# Tuning a minibinder against a bacterial lipocalin-like protein

The starting design was a 76-residue minibinder, and its target was a bacterial lipocalin-like domain-containing protein.

Target sequence: MTNPLDGKYRITSTTSYQGPIEKRSDGETEIRDGKTSRIDDAKCKWTSTFEILNDNEVKMTSVADPTNSAIDFLLTAPDGTPTREVTTYVANLKLSRKGDDKIQMSGQIHYGSDVVFLTMRKIGP

Starting design: FNPNIPFDTIEDGISVRNIKPEKEGDFLRVKFLARFKSKDGKIRVKLFTIRIPYSPDITYEEVREEIIRAVKEYLQ

This is the structural model for those sequences.
Amino acid sequence: MTNPLDGKYRITSTTSYQGPIEKRSDGETEIRDGKTSRIDDAKCKWTSTFEILNDNEVKMTSVADPTNSAIDFLLTAPDGTPTREVTTYVANLKLSRKGDDKIQMSGQIHYGSDVVFLTMRKIGP
Amino acid sequence: FNPNIPFDTIEDGISVRNIKPEKEGDFLRVKFLARFKSKDGKIRVKLFTIRIPYSPDITYEEVREEIIRAVKEYLQ
Repeated sequence: MTNPLDGKYRITSTTSYQGPIEKRSDGETEIRDGKTSRIDDAKCKWTSTFEILNDNEVKMTSVADPTNSAIDFLLTAPDGTPTREVTTYVANLKLSRKGDDKIQMSGQIHYGSDVVFLTMRKIGP
Repeated sequence: FNPNIPFDTIEDGISVRNIKPEKEGDFLRVKFLARFKSKDGKIRVKLFTIRIPYSPDITYEEVREEIIRAVKEYLQ
């Protein structure tokens, strides 16, 4: 059974930081079987899973793996510390959903005190 | 929302870019560059810092409304 959130999404965020969302631009991503995966410009691998909690809420869990990034690249952990370790980010997103075609998720991701606002809008199956 | 370099017109000739929200205790501190037409008719760009009460439920639309209010208040 396919995940109800599966599809192609446009992503918009308020930061140029390389995180679970594409840096510096409106990006596109694909949710398949409730998951996304991408490699950012720093060669950090991001995998995210999406779990519908209720009609209005999705839990997004994102794992950043900097193994293949440059030696001097550091992630900003959720507590704000710089790190080279595999790091997990969790965000609760507000879900707006009308059937399978009109889906929007929005919320906040915290990198220490930095707050990144994120919107994902479904643009295709 | 596009966070990058070009200014985006939001309302009434006000455009913003580089919106940087940061949690500061009970407040969300928001820095941004705003481009607007001043009373003397000149186009100006200014760095703003505003603070709005923080809530885990605050939306970007609410932040955008506060940004616009701050620039309008500065102009008048």

All structures and binding outcomes here were computed, and none was measured.

The binder's third strand lay alongside the target, with Pro21 and Lys23 making backbone hydrogen bonds to the target's Val115 and Ser113. In a binder loop, Tyr54 hydrogen-bonded to the target's Gln108 and His110, while the backbones of Pro56 and Ile58 also engaged Gln108. The binder's Pro21, Leu28, Ile58, Tyr60 and Val63 gathered around the target's Phe117.

Each design below changed the binder and was compared with the reference, meaning the best design up to that point.

## 1. Ile19Pro/Tyr54Phe

Ile19Pro/Tyr54Phe sent predicted affinity down, and the model could not place the binder reliably. Ile19, in a loop, had only grazed the target's Thr14, whereas Tyr54 had hydrogen-bonded to the target's Gln108 and His110. Phenylalanine lacks the hydroxyl for those bonds, though proline's constraint on the backbone could also have mattered.

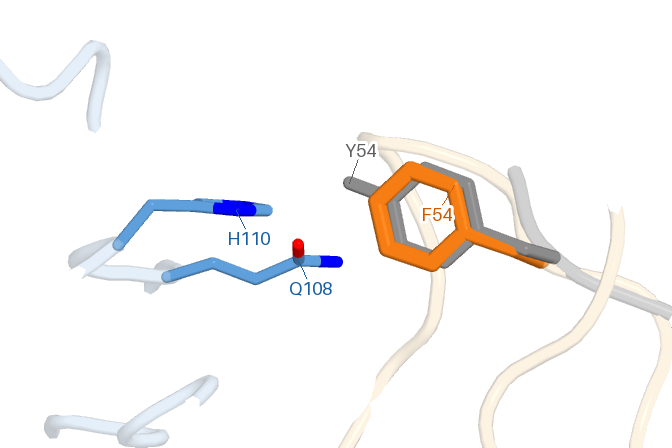
Tyr54Phe, overlaid on the reference pose by the target's Gln108 and His110, with the old side chain gray, the new one orange and target residues blue. Throughout, dashed lines are the polar contacts of just the one model drawn; the discussion ignores those that don't recur across predictions.

## 2. Glu22Asp/Leu28Pro/Tyr60Gln

Incorporating Glu22Asp/Leu28Pro/Tyr60Gln was predicted to reduce affinity. No dependable pose emerged. Glu22 had hydrogen-bonded to the target's Ser113, Leu28 had rested on its Val115 and Phe117, and Tyr60 on its Thr14 and Phe117. Proline tends to disrupt strands and glutamine has no ring to pack, so there were several suspects.

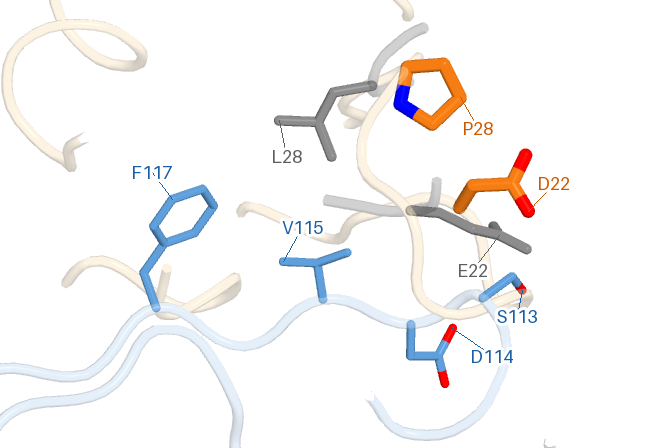
Glu22Asp/Leu28Pro, overlaid on the reference pose near the target's Ser113, Asp114, Val115 and Phe117.

## 3. Thr59Ile

The Thr59Ile variant's modelled affinity was higher than the reference's. Threonine at this loop position had just brushed the target's Phe117. With isoleucine, the binder shifted and the side chain settled against the target's Lys94 and Ser106. The larger, nonpolar group probably covered this surface better, since even lysine offers a hydrocarbon stem. This became the reference.

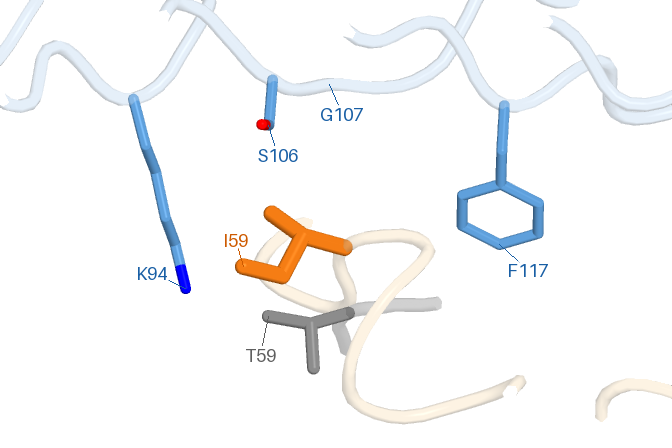
Thr59Ile with the target's Lys94, Ser106, Gly107 and Phe117.

## 4. Glu22Asp/Glu61Leu/Glu62Asp

The computed binding outlook for Glu22Asp/Glu61Leu/Glu62Asp was strongly negative, and the binder's position became uncertain. In the first helix, Glu61 had scarcely met the target and Glu62 had no steady contact. Aspartate at 22 kept a negative charge that had sat near the target's Asp114, and may have been too short to bond with its Ser113. None of the three changes was isolated.

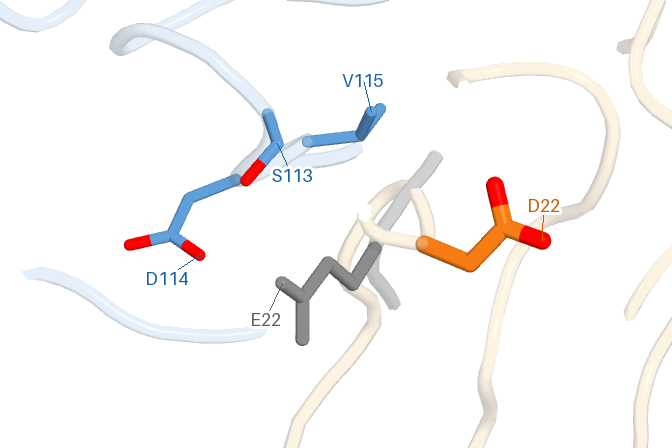
Glu22Asp, overlaid on the reference pose near the target's Ser113, Asp114 and Val115.

## 5. Lys23Phe

The predicted effect of Lys23Phe on binding was severely detrimental, leaving no trustworthy pose. Lys23 had bonded to the target's Ser113 through its backbone, which phenylalanine could in principle also do. That contact alone did not explain the loss, but the strand may need a flexible, charged side chain here.

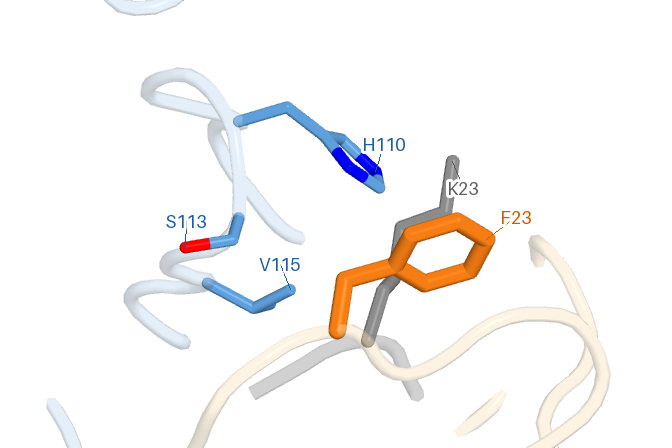
Lys23Phe with the target's His110, Ser113 and Val115.

## 6. Pro21Ser

In the modelled complex, Pro21Ser was roughly affinity-neutral. Serine kept the backbone bond and packing with the target's Val115 but gave up proline's contacts with its Thr14 and Phe117. The backbone pairing apparently mattered more than the ring. The reference stayed unchanged.

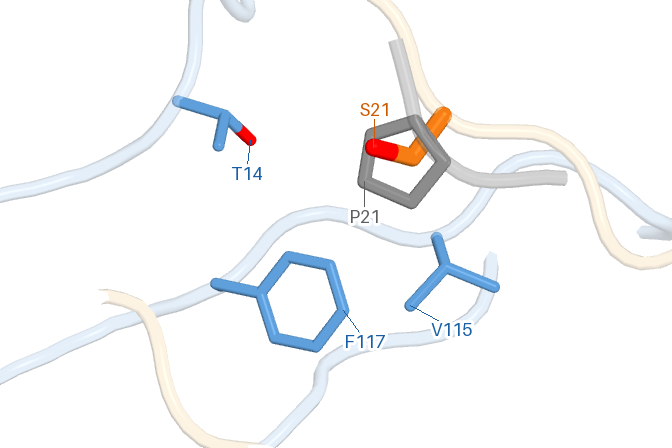
Pro21Ser with the target's Thr14, Val115 and Phe117.

## 7. Pro21Ala/Ile59Thr

Predicted affinity dropped with Pro21Ala/Ile59Thr. Alanine retained the backbone bond to the target's Val115 and touched its Phe117, while the restored threonine lost the packing against the target's Lys94 and Ser106. Given design 3, the reversal at 59 was the likelier cause.

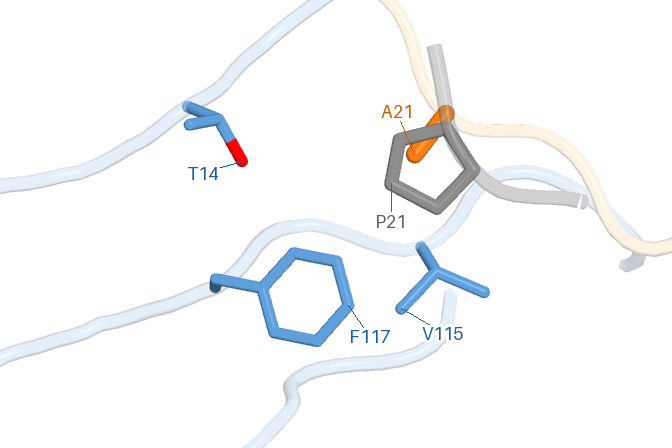
Pro21Ala with the target's Thr14, Val115 and Phe117.

## 8. Ile19Ala/Pro21Ala/Asp57Thr

Incorporating Ile19Ala/Pro21Ala/Asp57Thr was expected to cut affinity sharply. The model found no convincing placement. Ile19 and Pro21 had both leaned on the target's Thr14, so shrinking them together may have uncovered that patch. Asp57, a loop residue skimming the target's Lys94 and Gln108, also lost its charge and could have shared the blame.

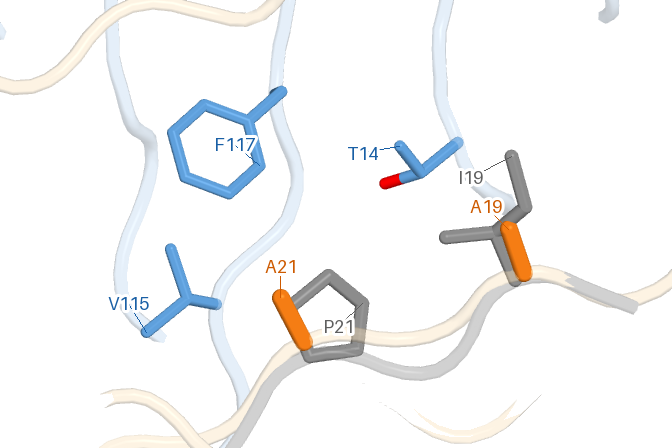
Ile19Ala/Pro21Ala, overlaid on the reference pose near the target's Thr14, Val115 and Phe117.

## 9. Lys23Met/Tyr54Phe/Glu61Tyr

The Lys23Met/Tyr54Phe/Glu61Tyr variant's computed affinity was far lower than the reference's, and its pose was unresolved. It removed the charge beside the backbone bond to the target's Ser113, took away the hydroxyl serving the target's Gln108 and His110, and added a ring at a marginal helix position. The result echoed designs 1 and 5 without singling out a cause.

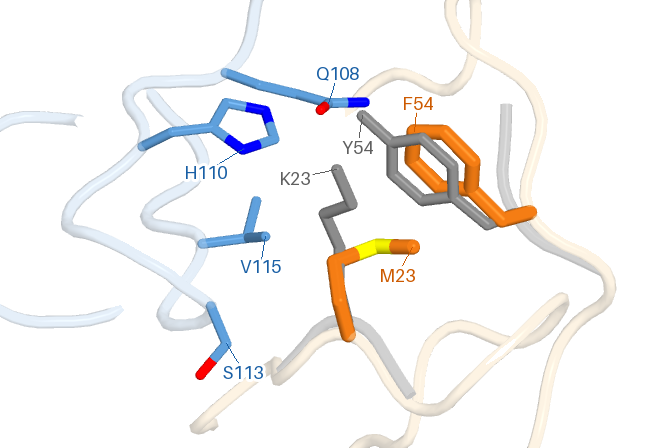
Lys23Met/Tyr54Phe, overlaid on the reference pose near the target's Gln108, His110, Ser113 and Val115.

## 10. Pro21Ala/Ile58Leu

For Pro21Ala/Ile58Leu, the predicted binding outlook was positive. Alanine kept only the backbone bond to the target's Val115. Leucine, like isoleucine, bonded through its backbone to the target's Gln108 and lay against its Phe117. The binder shifted, and Tyr54 stopped packing against the target's His110. The contacts offered no clear reason for the gain, and both changes passed into the new reference.

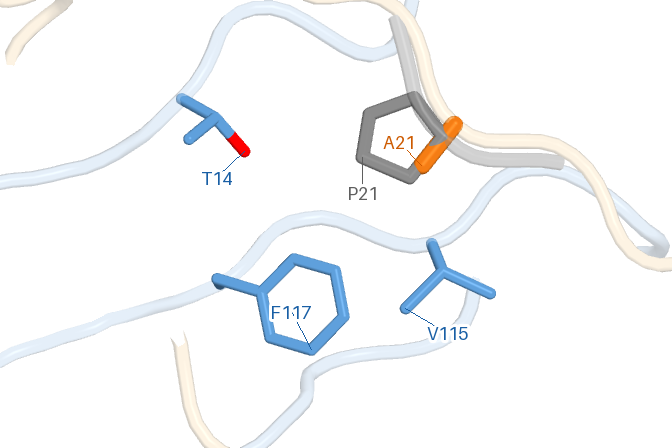
Pro21Ala with the target's Thr14, Val115 and Phe117.

## 11. Leu28Tyr/Ser55Arg/Leu58Glu

The effect of Leu28Tyr/Ser55Arg/Leu58Glu on computed binding was highly unfavorable, with no credible docked position. Both leucines had packed against the target's Phe117, and Ser55 had made a backbone bond to its Gln108. Tyrosine or arginine may have crowded the interface, while glutamate would have brought a charge to a nonpolar patch.

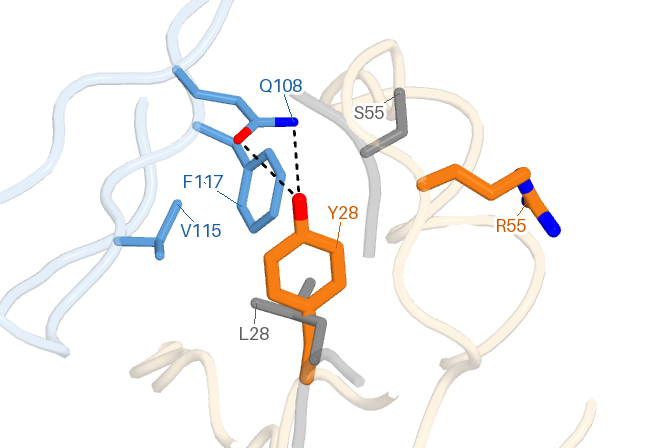
Leu28Tyr/Ser55Arg with the target's Gln108, Val115 and Phe117.

## 12. Tyr60Phe

Tyr60Phe was an affinity-enhancing change in the modelled complex. The helix residue still met the target's Thr14 and Phe117, though the pose shifted. Tyrosine's hydroxyl had no hydrogen-bond partner on the target, so removing it may have spared the cost of burying a polar group. This became the reference.

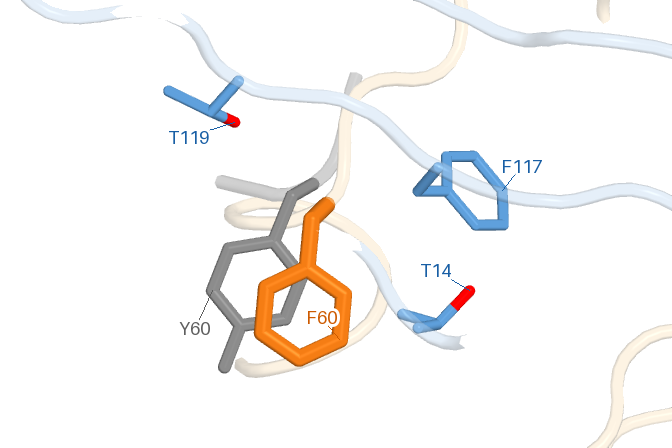
Tyr60Phe with the target's Thr14, Phe117 and Thr119.

## 13. Ile19Leu

Predicted affinity stayed about flat with Ile19Leu. Leucine sat more fully against the target's Thr14, which isoleucine only grazed in this reference. The two similarly sized nonpolar side chains seemed interchangeable, and Ile19 was retained.

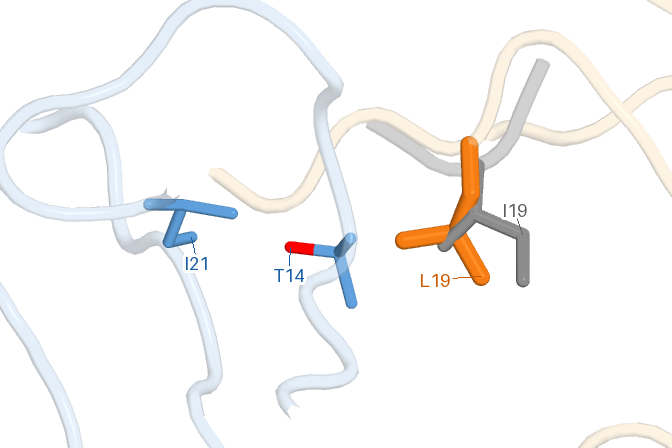
Ile19Leu with the target's Thr14 and Ile21.

## 14. Tyr54His

Incorporating Tyr54His was predicted to weaken binding. Histidine kept a hydrogen bond to the target's Gln108 but lost both the packing there and the bond to its His110. The binder moved, and its Lys20 lost a salt bridge with the target's Asp114. Together with the phenylalanine designs, this suggested a need for both tyrosine's reach and its hydroxyl.

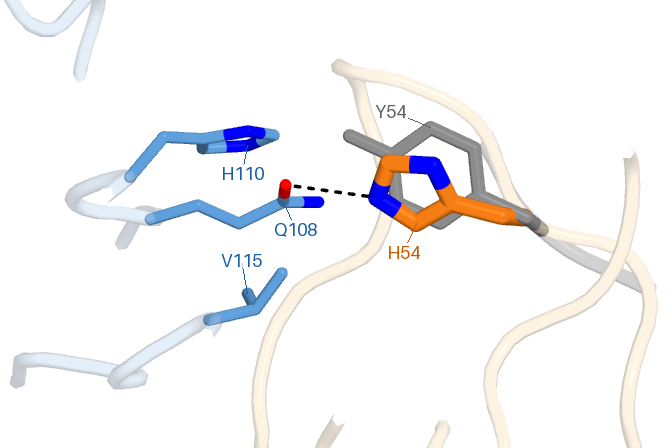
Tyr54His with the target's Gln108, His110 and Val115.

## 15. Pro56Ala/Leu58Glu

Compared with the reference, the Pro56Ala/Leu58Glu variant had much lower modelled affinity and no well-defined pose. Both original residues had made backbone bonds to the target's Gln108. Alanine may have loosened the loop, and glutamate again replaced a nonpolar neighbor of the target's Phe117, as in design 11.

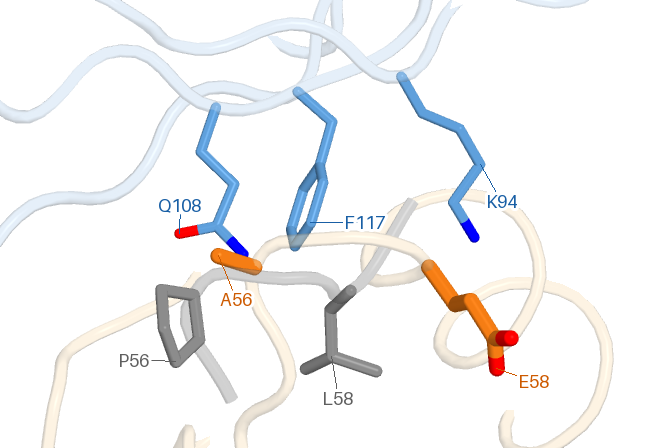
Pro56Ala/Leu58Glu, overlaid on the reference pose near the target's Lys94, Gln108 and Phe117.

## 16. Ile10Leu/Glu22Thr/Glu62Asp

The computed binding outlook for Ile10Leu/Glu22Thr/Glu62Asp was positive. Positions 10 and 62 had no steady target contact before or after. Threonine at 22 still packed against the target's Ser113 but traded the hydrogen bond there for one to its Asp114, replacing a like-charge encounter. That was the most plausible source of the gain, although it was not isolated. All three changes were kept.

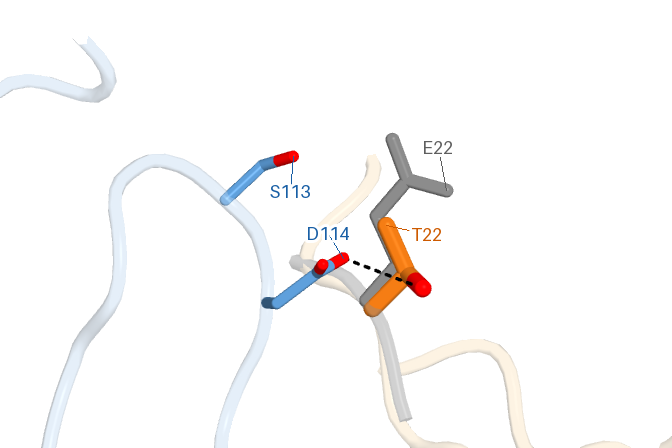
Glu22Thr with the target's Ser113 and Asp114.

## The final design

Design 16 was the best overall, with a confidently modelled interface and far better predicted binding than the start. It carried Ile10Leu/Pro21Ala/Glu22Thr/Ile58Leu/Thr59Ile/Tyr60Phe/Glu62Asp.

Final design: FNPNIPFDTLEDGISVRNIKATKEGDFLRVKFLARFKSKDGKIRVKLFTIRIPYSPDLIFEDVREEIIRAVKEYLQ

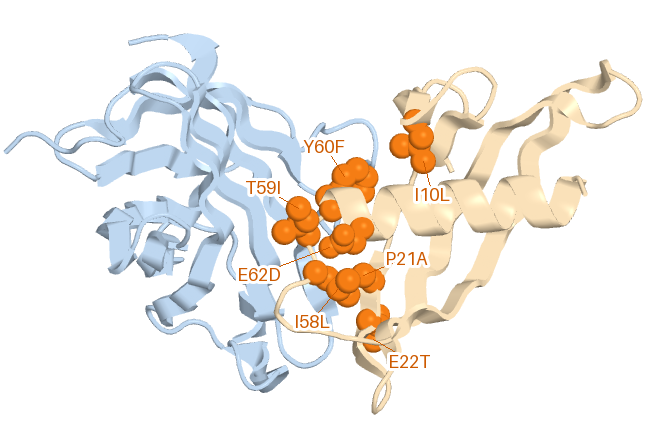
The final complex, with the target pale blue, the binder pale orange and side chains that differ from the start as orange spheres.

## What this target wants

The predictions favored a binder strand pairing with the target's Val115 and Ser113 through positions 21 and 23, with a small residue tolerated at 21 and lysine kept at 23. The target's Asp114 was well served by the binder's Lys20 and a neutral hydrogen-bonding threonine at 22.

They also favored tyrosine at 54 for the target's Gln108 and His110, with the backbones of binder residues 55, 56 and 58 engaging Gln108. Nonpolar side chains suited the rest: Leu28, Leu58 and Val63 around the target's Phe117, Ile59 against its Ser106, and Ile19 and Phe60 on its Thr14.

The clearest changes to avoid were phenylalanine at 23 and histidine at 54. Phenylalanine at 54, aspartate at 22, glutamate at 58, and proline or tyrosine at 28 also appeared only in designs predicted to bind worse, though always alongside other changes.